Side-chain changes in a minibinder modelled against an Actinomycetes YCII-related domain-containing protein

Target, the YCII-related domain-containing protein (possibly a single domain of it): MPRFMGFVRMEEGIGTPPQALFDAMDAHIGERAAKGVFLDGGGLYGTEDAVNFVVRQGEVSRVDGPYAEAKEVVGGWAIMQYDTLEEAVADQREFAELHAKYWPEATVVATLRQISTGPEAPGD

Starting minibinder, 66 residues: MTEEEERAALKEELSARLRAQVKRRLAEAPEKDDIALFYGLIMRIGGVDGRTYSVEELRRMIAAVR

Predicted complex (target, then binder):
């Protein structure tokens, strides 16, 4: 079954999501979870403790958070499975529409990317 | 009570506790953690609805909810 990674991206410091958004998302996510859509998911803490190892020209260096204010960060993530891309897009659209309706003052990007199945076994 | 009936009852109790926790946390939380808690806890509630947990796992999860 095709798998997808969803992200919710936003500026750090965006504020507190309203409880009305939680209630709407609880219903949306609960219905899809009952159908076996979600394989995993969660939230990410702010970037103050983030660690980056930058690889450039054969050299590794470390650059820690916090990130620049203008930089988008991932606040939430999910690994999902659907029979088709069209189903995944439809659900991601609904997820985004809940944010537009219940948290209209926020600017968020609900990203959907398909996960590769990985390489075939050797000799295939 | 069958194991299946016990799991269902524990799932309902866990879900109710997690929902109450999130609503309380959104009302009271230090702002810096709100995004992580919002998406993390809502996905955990979804996981309860969409995954099978043992009775022992459900009891541990219930005991861990503040």
């Amino acid at each position: 079954m095709p798998r997808f990674m969803g992200f919710v991206r936003m500026e750090e410091g965006i504020g507190t999501p309203p409880q009305a958004l939680f209630d709407a998302m609880d219903a949306h996510i609960g219905e899809r979870a009952a159908k076996g859509v979600f394989l995993d998911g969660g939230g990410l803490y702010g970037t103050e403790d983030a660690v980056n190892f930058v690889v450039r020209q054969g050299e590794v260096s470390r650059v820690d958070g916090p990130y620049a204010e203008a930089k988008e960060v991932v606040g939430g993530w999910a690994i999902m499975q659907y029979d088709t891309l069209e189903e995944a897009v439809a659900d991601q659209r609904e997820f985004a529409e809940l944010h537009a309706k219940y948290w209209p003052e926020a600017t968020v990007v609900a990203t959907l990317r398909q996960i590769s199945t990985g390489p075939e076994a050797p000799g295939d | 009570m069958t194991e299946e009936e016990e799991r269902a009852a524990l799932k309902e109790e866990l879900s109710a506790r997690l929902r109450a926790q999130v609503k309380r946390r959104l009302a009271e939380a230090p702002e810096k953690d709100d995004i992580a808690l919002f998406y993390g806890l809502i996905m955990r509630i979804g996981g309860v609805d969409g995954r099978t947990y043992s009775v022992e796992e459900l009891r541990r999860m219930i005991a861990a909810v503040r």

The site combined target helices, strands and loops, and the binder addressed it mainly through its second helix. Binder Phe38 and Ile42 lay against the helical surface around target Phe22 and Met25, while binder Tyr39 and Met43 reached the glycine-rich strands. Binder residues 33 to 36 met the loops bearing target Thr16 and Tyr45. From the first helix, binder Arg19 formed a salt bridge with target Asp26.

All structures and binding outcomes described here were predicted by computer, not measured. Each step altered the best design so far, called the template, and was compared with it.

In step 1, the binder carrying D34A was predicted to bind better than the starting template. Binder Asp34, early in the second helix, had hydrogen-bonded to target Thr16. Alanine gave up that bond but stayed against the threonine, and binder Leu26 gained contact with target Phe22. The hydrogen bond may not have repaid the cost of partly burying a carboxylate, and alanine also suits a helix. D34A was carried forward.

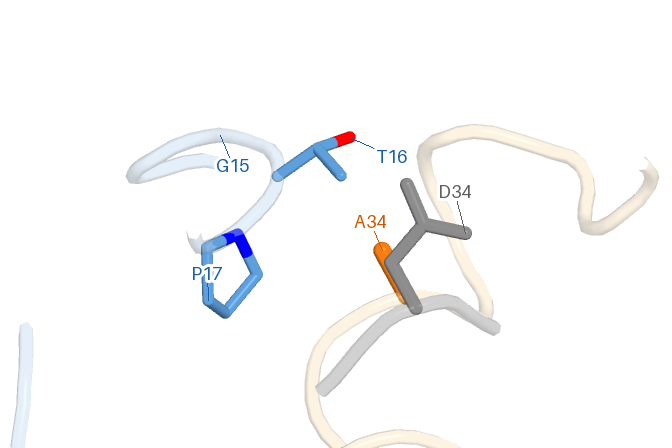
D34A beside target Gly15, Thr16 and Pro17, with the old side chain in gray, the new one in orange and target residues in blue. The close-ups each come from a single predicted structure, whose polar contacts are dashed; the text follows the consensus of the predictions, so the two can differ.

For predicted binding, R19K+A36W in step 2 was detrimental. Binder Lys19 preserved the salt bridge to target Asp26. Binder Ala36 had rested on target Leu44 and Tyr45, whereas tryptophan left Leu44 and spread across target Met10, Glu12, Tyr45, Gly46, Val73 and Gly75. Binder Asp33 and Ile35 lost their respective contacts with target Tyr45 and Gly75. The indole may have displaced its neighbours, although the two changes were not separated. Neither was kept.

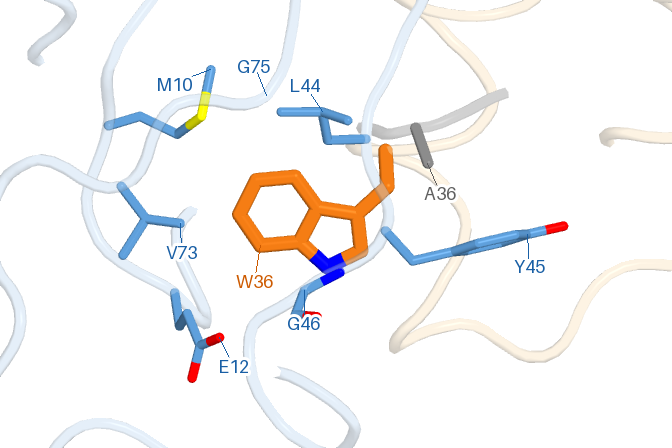
A36W among target Met10, Glu12, Leu44, Tyr45, Val73 and Gly75.

Step 3 evaluated G50R, which neither helped nor hurt modelled binding. Binder Gly50, at the end of the second helix, had only grazed target Ala33. Arginine lay against target Ala33 and Leu39 and hydrogen-bonded to the backbone of target Phe38, while binder Lys23 touched target Gln19. Ordering a long, flexible side chain may have offset these gains, and the template was unchanged.

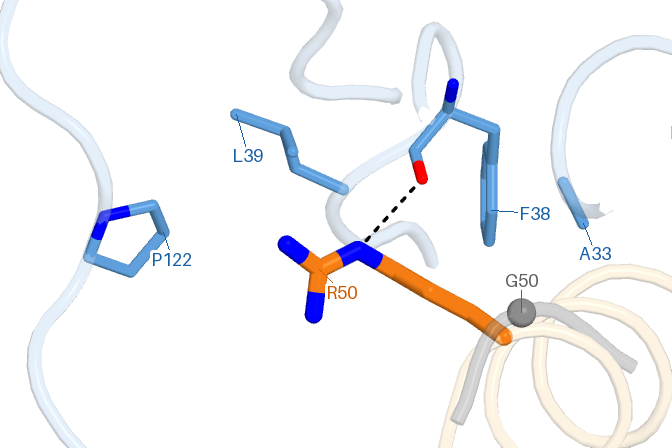
G50R with target Ala33, Phe38 and Leu39.

The E31F+A34T variant of step 4 was compared with the template, and its predicted binding was far worse. Binder Glu31 had skimmed target Gly15 and Thr16, and phenylalanine settled against target Gly13 and Gly15. Binder Thr34 touched target Thr16 as alanine had. These contacts did not explain so large a loss. Threonine, being β-branched, is a poorer helix former than alanine, but neither change could be blamed alone, and both were dropped.

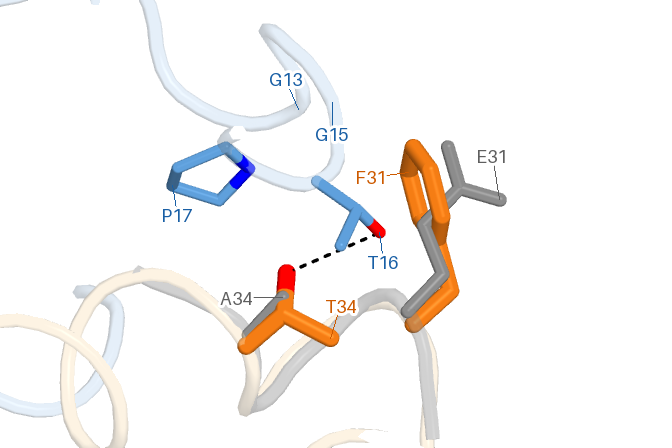
E31F+A34T along target Gly13, Gly15, Thr16 and Pro17.

Judged against the template, M43K in step 5 conferred weaker predicted binding. Binder Met43, midway along the second helix, had fitted against target Ile29, Phe38, Gly41 and Gly42. Lysine made only marginal contact with target Asp40, Gly41 and Gly42, and binder Ile42 lost touch with target Asp26. A charged amine probably suited this largely nonpolar patch poorly, and it formed no salt bridge in compensation. Methionine was retained.

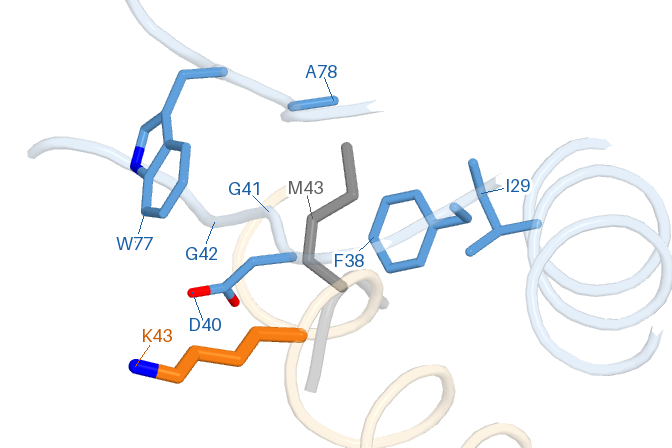
M43K with target Ile29, Phe38, Asp40, Gly41 and Gly42.

In step 6, G47R was predicted to outperform the template. Binder Gly47, one helical turn beyond Met43, had scarcely reached target Phe38. Arginine extended along target Asp40, formed a salt bridge with it and hydrogen-bonded to the backbone of target Gly41. Pairing the guanidinium group with both an acid and the neighbouring backbone plausibly accounted for the gain, perhaps aided by removing a glycine from the helix. G47R joined the template.

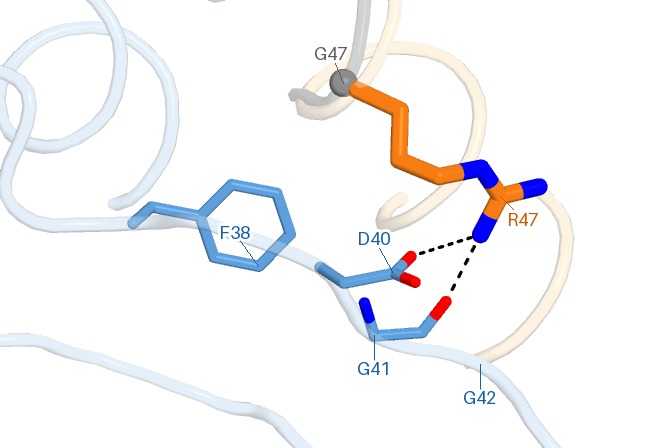
G47R with target Phe38, Asp40, Gly41 and Gly42.

Carrying Y39H in step 7, the binder was expected to bind less well than the template. Binder Tyr39 had contacted target Val8, Met10, Met25 and Gly76 and hydrogen-bonded to target His99. Histidine touched only target Gly75 and Gly76. The smaller, more polar ring apparently reached neither the hydrophobic side chains nor the hydrogen-bond partner, and tyrosine stayed.

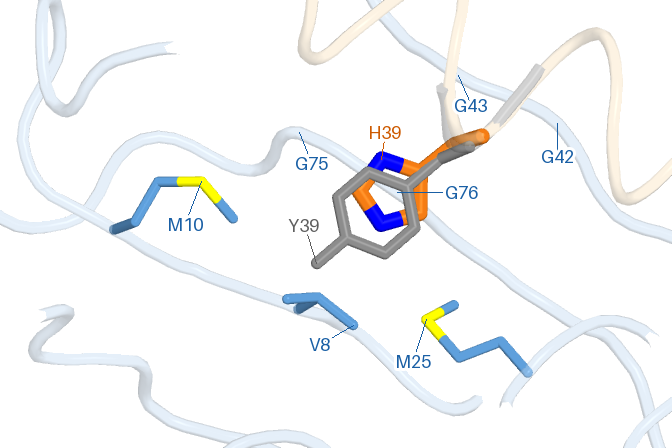
Y39H among target Val8, Met10, Met25, Gly75 and Gly76.

As far as computed binding went, A36I in step 8 was severely detrimental. Binder Ala36 had sat against target Leu44 and Tyr45, but the isoleucine variant could not be placed reliably on the target, so its contacts were unknown. Together with the earlier tryptophan-containing variant, this suggested little room for bulk beside that loop. The change was discarded.

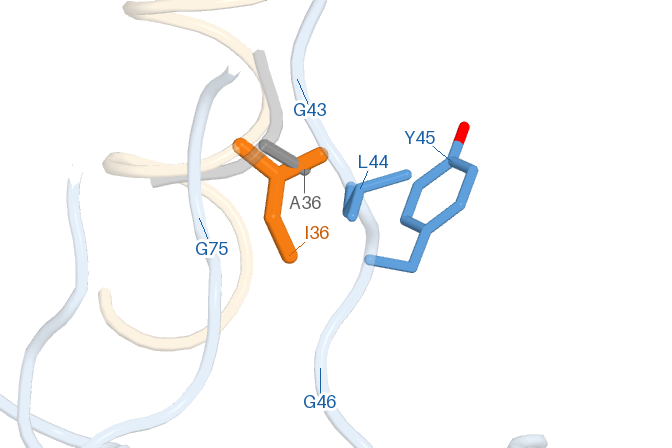
A36I with target Gly43, Leu44, Tyr45, Gly46 and Gly75.

Step 9 evaluated G50R on the template now containing Arg47, and it made no appreciable difference to predicted binding. Binder Arg50 again replaced a glancing approach to target Ala33 with packing against target Ala33 and Leu39 and a hydrogen bond to the target Phe38 backbone. Contacts at this edge of the site seemed to be worth little, and glycine remained.

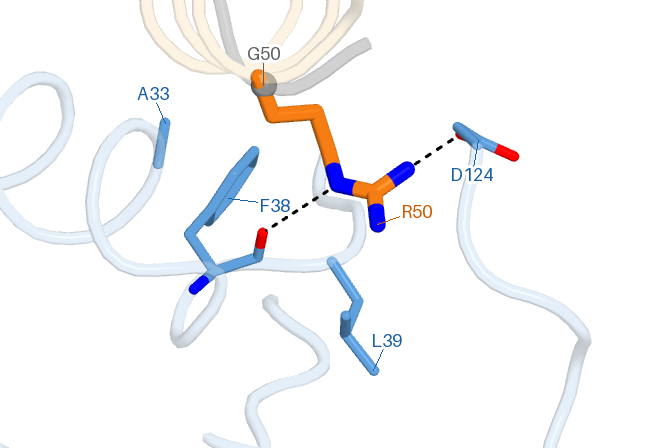
G50R beside target Ala33, Phe38, Leu39 and Asp124.

When the V22A variant was set against the template in step 10, its modelled binding was judged better. Binder residue 22, in the first helix, touched target Phe22 as either valine or alanine, and binder Ile42 lost its contact with target Asp26. The contacts therefore offered no clear explanation. Alanine may have stabilized the helix or eased crowding around the target ring. V22A was carried forward.

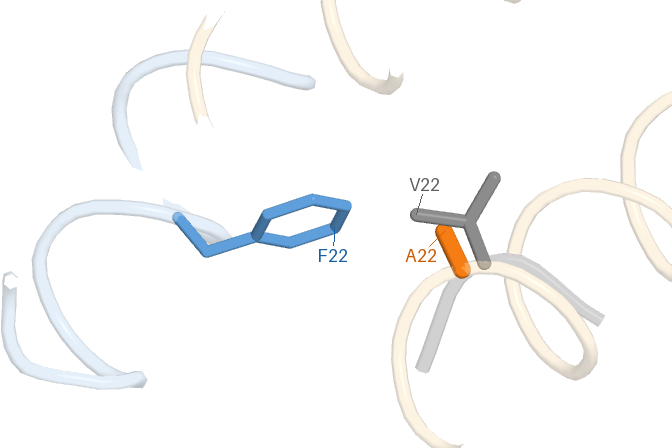
V22A next to target Phe22.

Relative to this new template, G50R in step 11 conferred no change in predicted binding. Where binder Gly50 had brushed target Ala33, arginine contacted target Leu39 and hydrogen-bonded to the backbone of target Phe38. As on the earlier templates, a plausible hydrogen bond brought no evident benefit, and the change was not adopted.

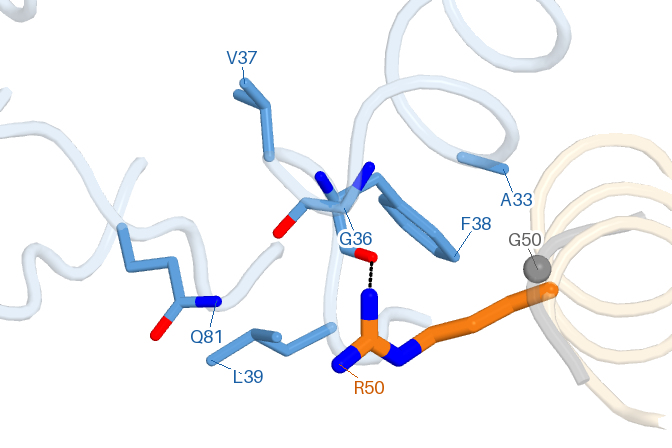
G50R with target Ala33, Gly36, Val37, Phe38, Leu39 and Gln81.

In step 12, I42V+D49V outperformed the template in predicted binding. Binder Val42 kept the isoleucine's contacts with target Phe22, Met25 and Ile29 and added target Asp26. Binder Asp49 had hardly met target Gly30 and Ala33, whereas valine nestled against both and against target Ala34. Elsewhere, binder Ile45 gained contact with target Phe22, binder Tyr39 lost target Met10, and binder Lys23 lost both target Phe22 and a salt bridge to target Asp23. A nonpolar residue probably suited the glycine and alanine face of the target helix better than a carboxylate, but the credit could not be divided. Both changes entered the template.

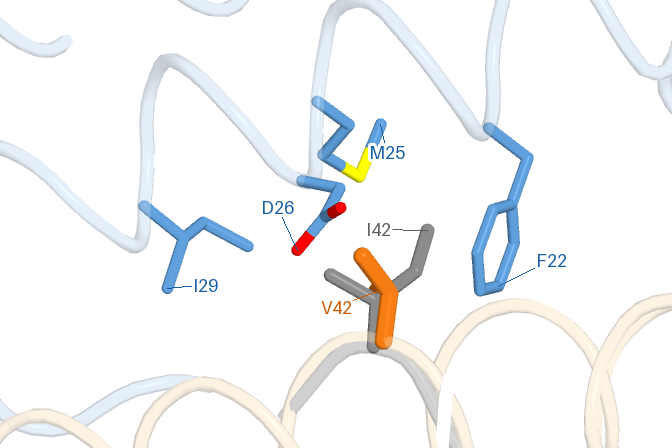
I42V against target Phe22, Met25, Asp26 and Ile29.

With E31Q in step 13, the binder was predicted to bind like the template. Binder Glu31 had lain at the fringe of target Gly15 and Thr16, and glutamine made fuller contact with Gly15. The negative charge at this end of the second helix thus appeared unimportant. The template stood.

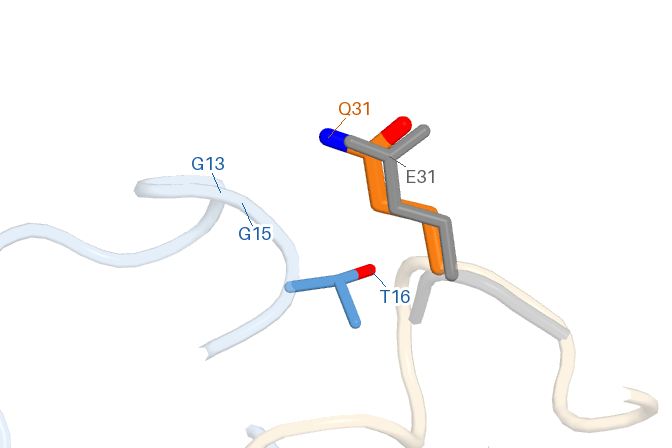
E31Q near target Gly13, Gly15 and Thr16.

In terms of modelled binding, G40S in step 14 was neutral. Binder residue 40 made only slight contact with target Gly42 and Gly43, whether glycine or serine. There seemed to be room for a small side chain, but the hydroxyl found no partner on the target. Glycine was kept.

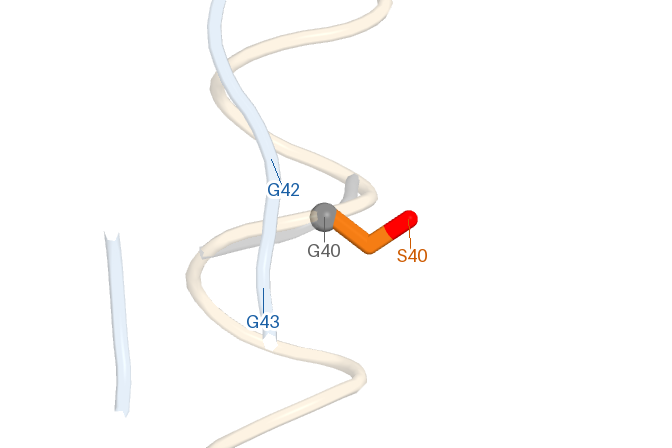
G40S opposite target Gly42 and Gly43.

Step 15 evaluated I45L+V49I, which neither strengthened nor weakened predicted binding. Binder residue 45 still touched target Phe22, and binder residue 49 still covered target Gly30, Ala33 and Ala34. Exchanging similar aliphatic side chains presumably preserved the same nonpolar packing. The pair was not carried forward.

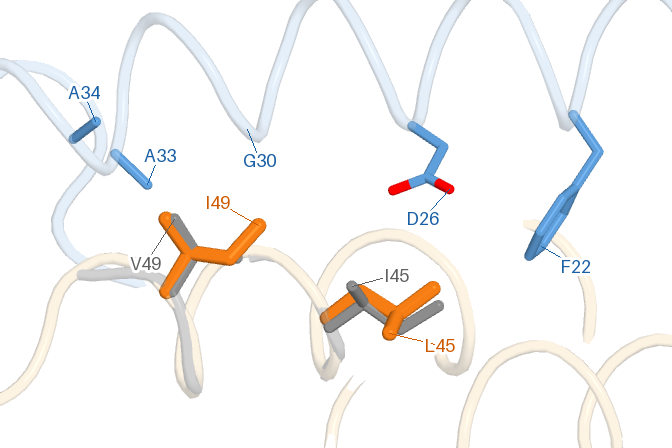
I45L+V49I with target Phe22, Asp26, Gly30, Ala33 and Ala34.

The L26R variant of step 16 was compared with the template, and its computed binding was judged equivalent. Binder Leu26, in the first helix, had leaned on target Phe22. Arginine maintained that contact and added hydrogen bonds to target Gln19 and the backbone of target Pro17, while binder Leu41 also reached target Phe22. The new bonds may merely have replaced bonds to water, and leucine was retained.

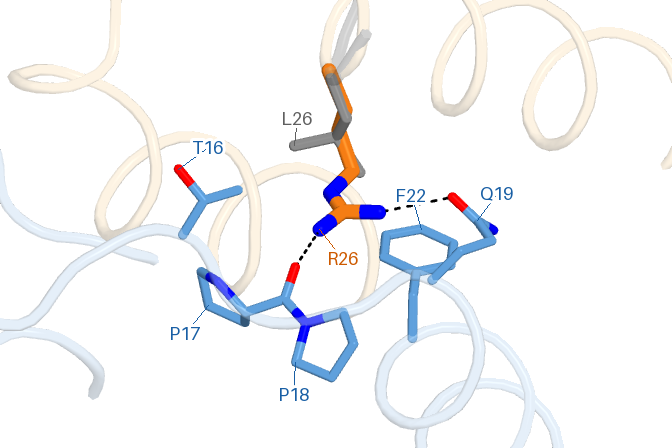
L26R with target Thr16, Pro17, Pro18, Gln19 and Phe22.

Against the template, E31Y in step 17 conferred no shift in expected binding. Unlike the loosely engaged binder Glu31, tyrosine lay on target Gly13 and Gly15 and hydrogen-bonded to their backbones. Binder Tyr39 also regained target Met10. The change was not kept. Tolerance of an aromatic ring here hinted that A34T had contributed to the loss in step 4, although both the ring and the template differed.

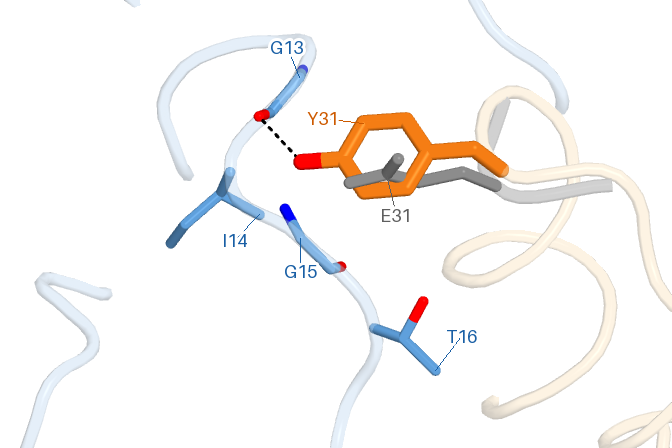
E31Y along target Gly13, Ile14, Gly15 and Thr16.

In step 18, G46M matched the template in predicted binding. Binder Gly46, in the second helix, had only faint contact with target Ile29, Ala33 and Phe38. Methionine packed against these and target Asp40, and binder Lys23 recovered its salt bridge to target Asp23. The contacts did not reveal why filling this space brought no gain, and the template was left as it was.

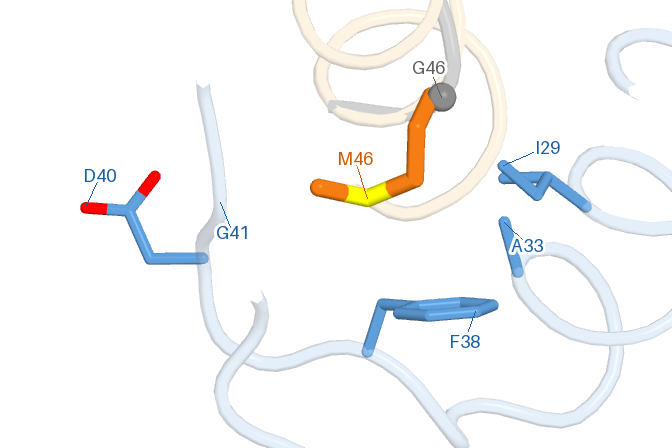
G46M among target Ile29, Ala33, Phe38, Asp40 and Gly41.

The best design overall was the product of step 12, carrying V22A+D34A+I42V+G47R+D49V. It was predicted to bind far better than the starting minibinder, and its interface was modelled with confidence.

Final sequence: MTEEEERAALKEELSARLRAQAKRRLAEAPEKDAIALFYGLVMRIGRVVGRTYSVEELRRMIAAVR

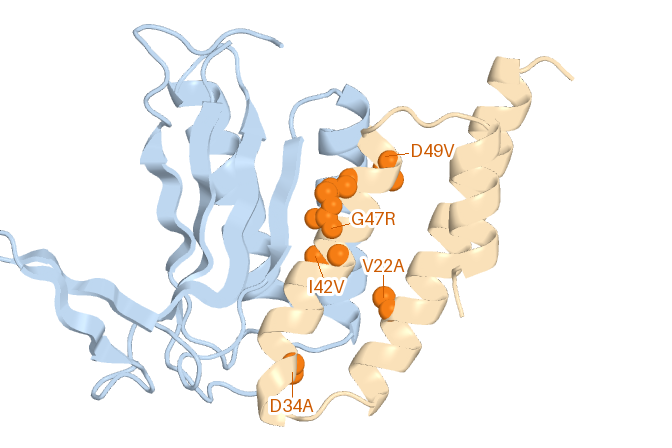
The whole final complex, with the target in pale blue, the binder in pale orange and the side chains that differ from the start as orange spheres.

Taken together, the predictions favored a binder helix with a largely nonpolar face and a few well-placed polar groups. The clearest requirements were binder Tyr39, long enough to reach target Val8, Met25 and His99, and an uncharged, hydrophobic Met43 against target Ile29, Phe38 and the adjoining strand glycines. Binder Ile35 and Phe38 also packed extensively, although neither was varied. Aliphatic side chains at binder positions 42, 45 and 49 suited the target helix running from Phe22 to Ala34. Positive charge was favored where it met a target acid, most clearly binder Arg47 with target Asp40. In the final model binder Arg51 paired with that same acid, and binder Arg19 with target Asp26.

The predictions also favored alanine at binder positions 22, 34 and 36, facing target Phe22, Thr16 and the Leu44 and Tyr45 loop, respectively. They argued against bulk at binder position 36, aspartate at 34, histidine at 39, lysine at 43 and the combination E31F+A34T. Extra contacts from binder positions 26, 31, 46 and 50 brought no predicted advantage, so matching the size and chemistry of each side chain to the facing surface appeared to matter more than enlarging the interface.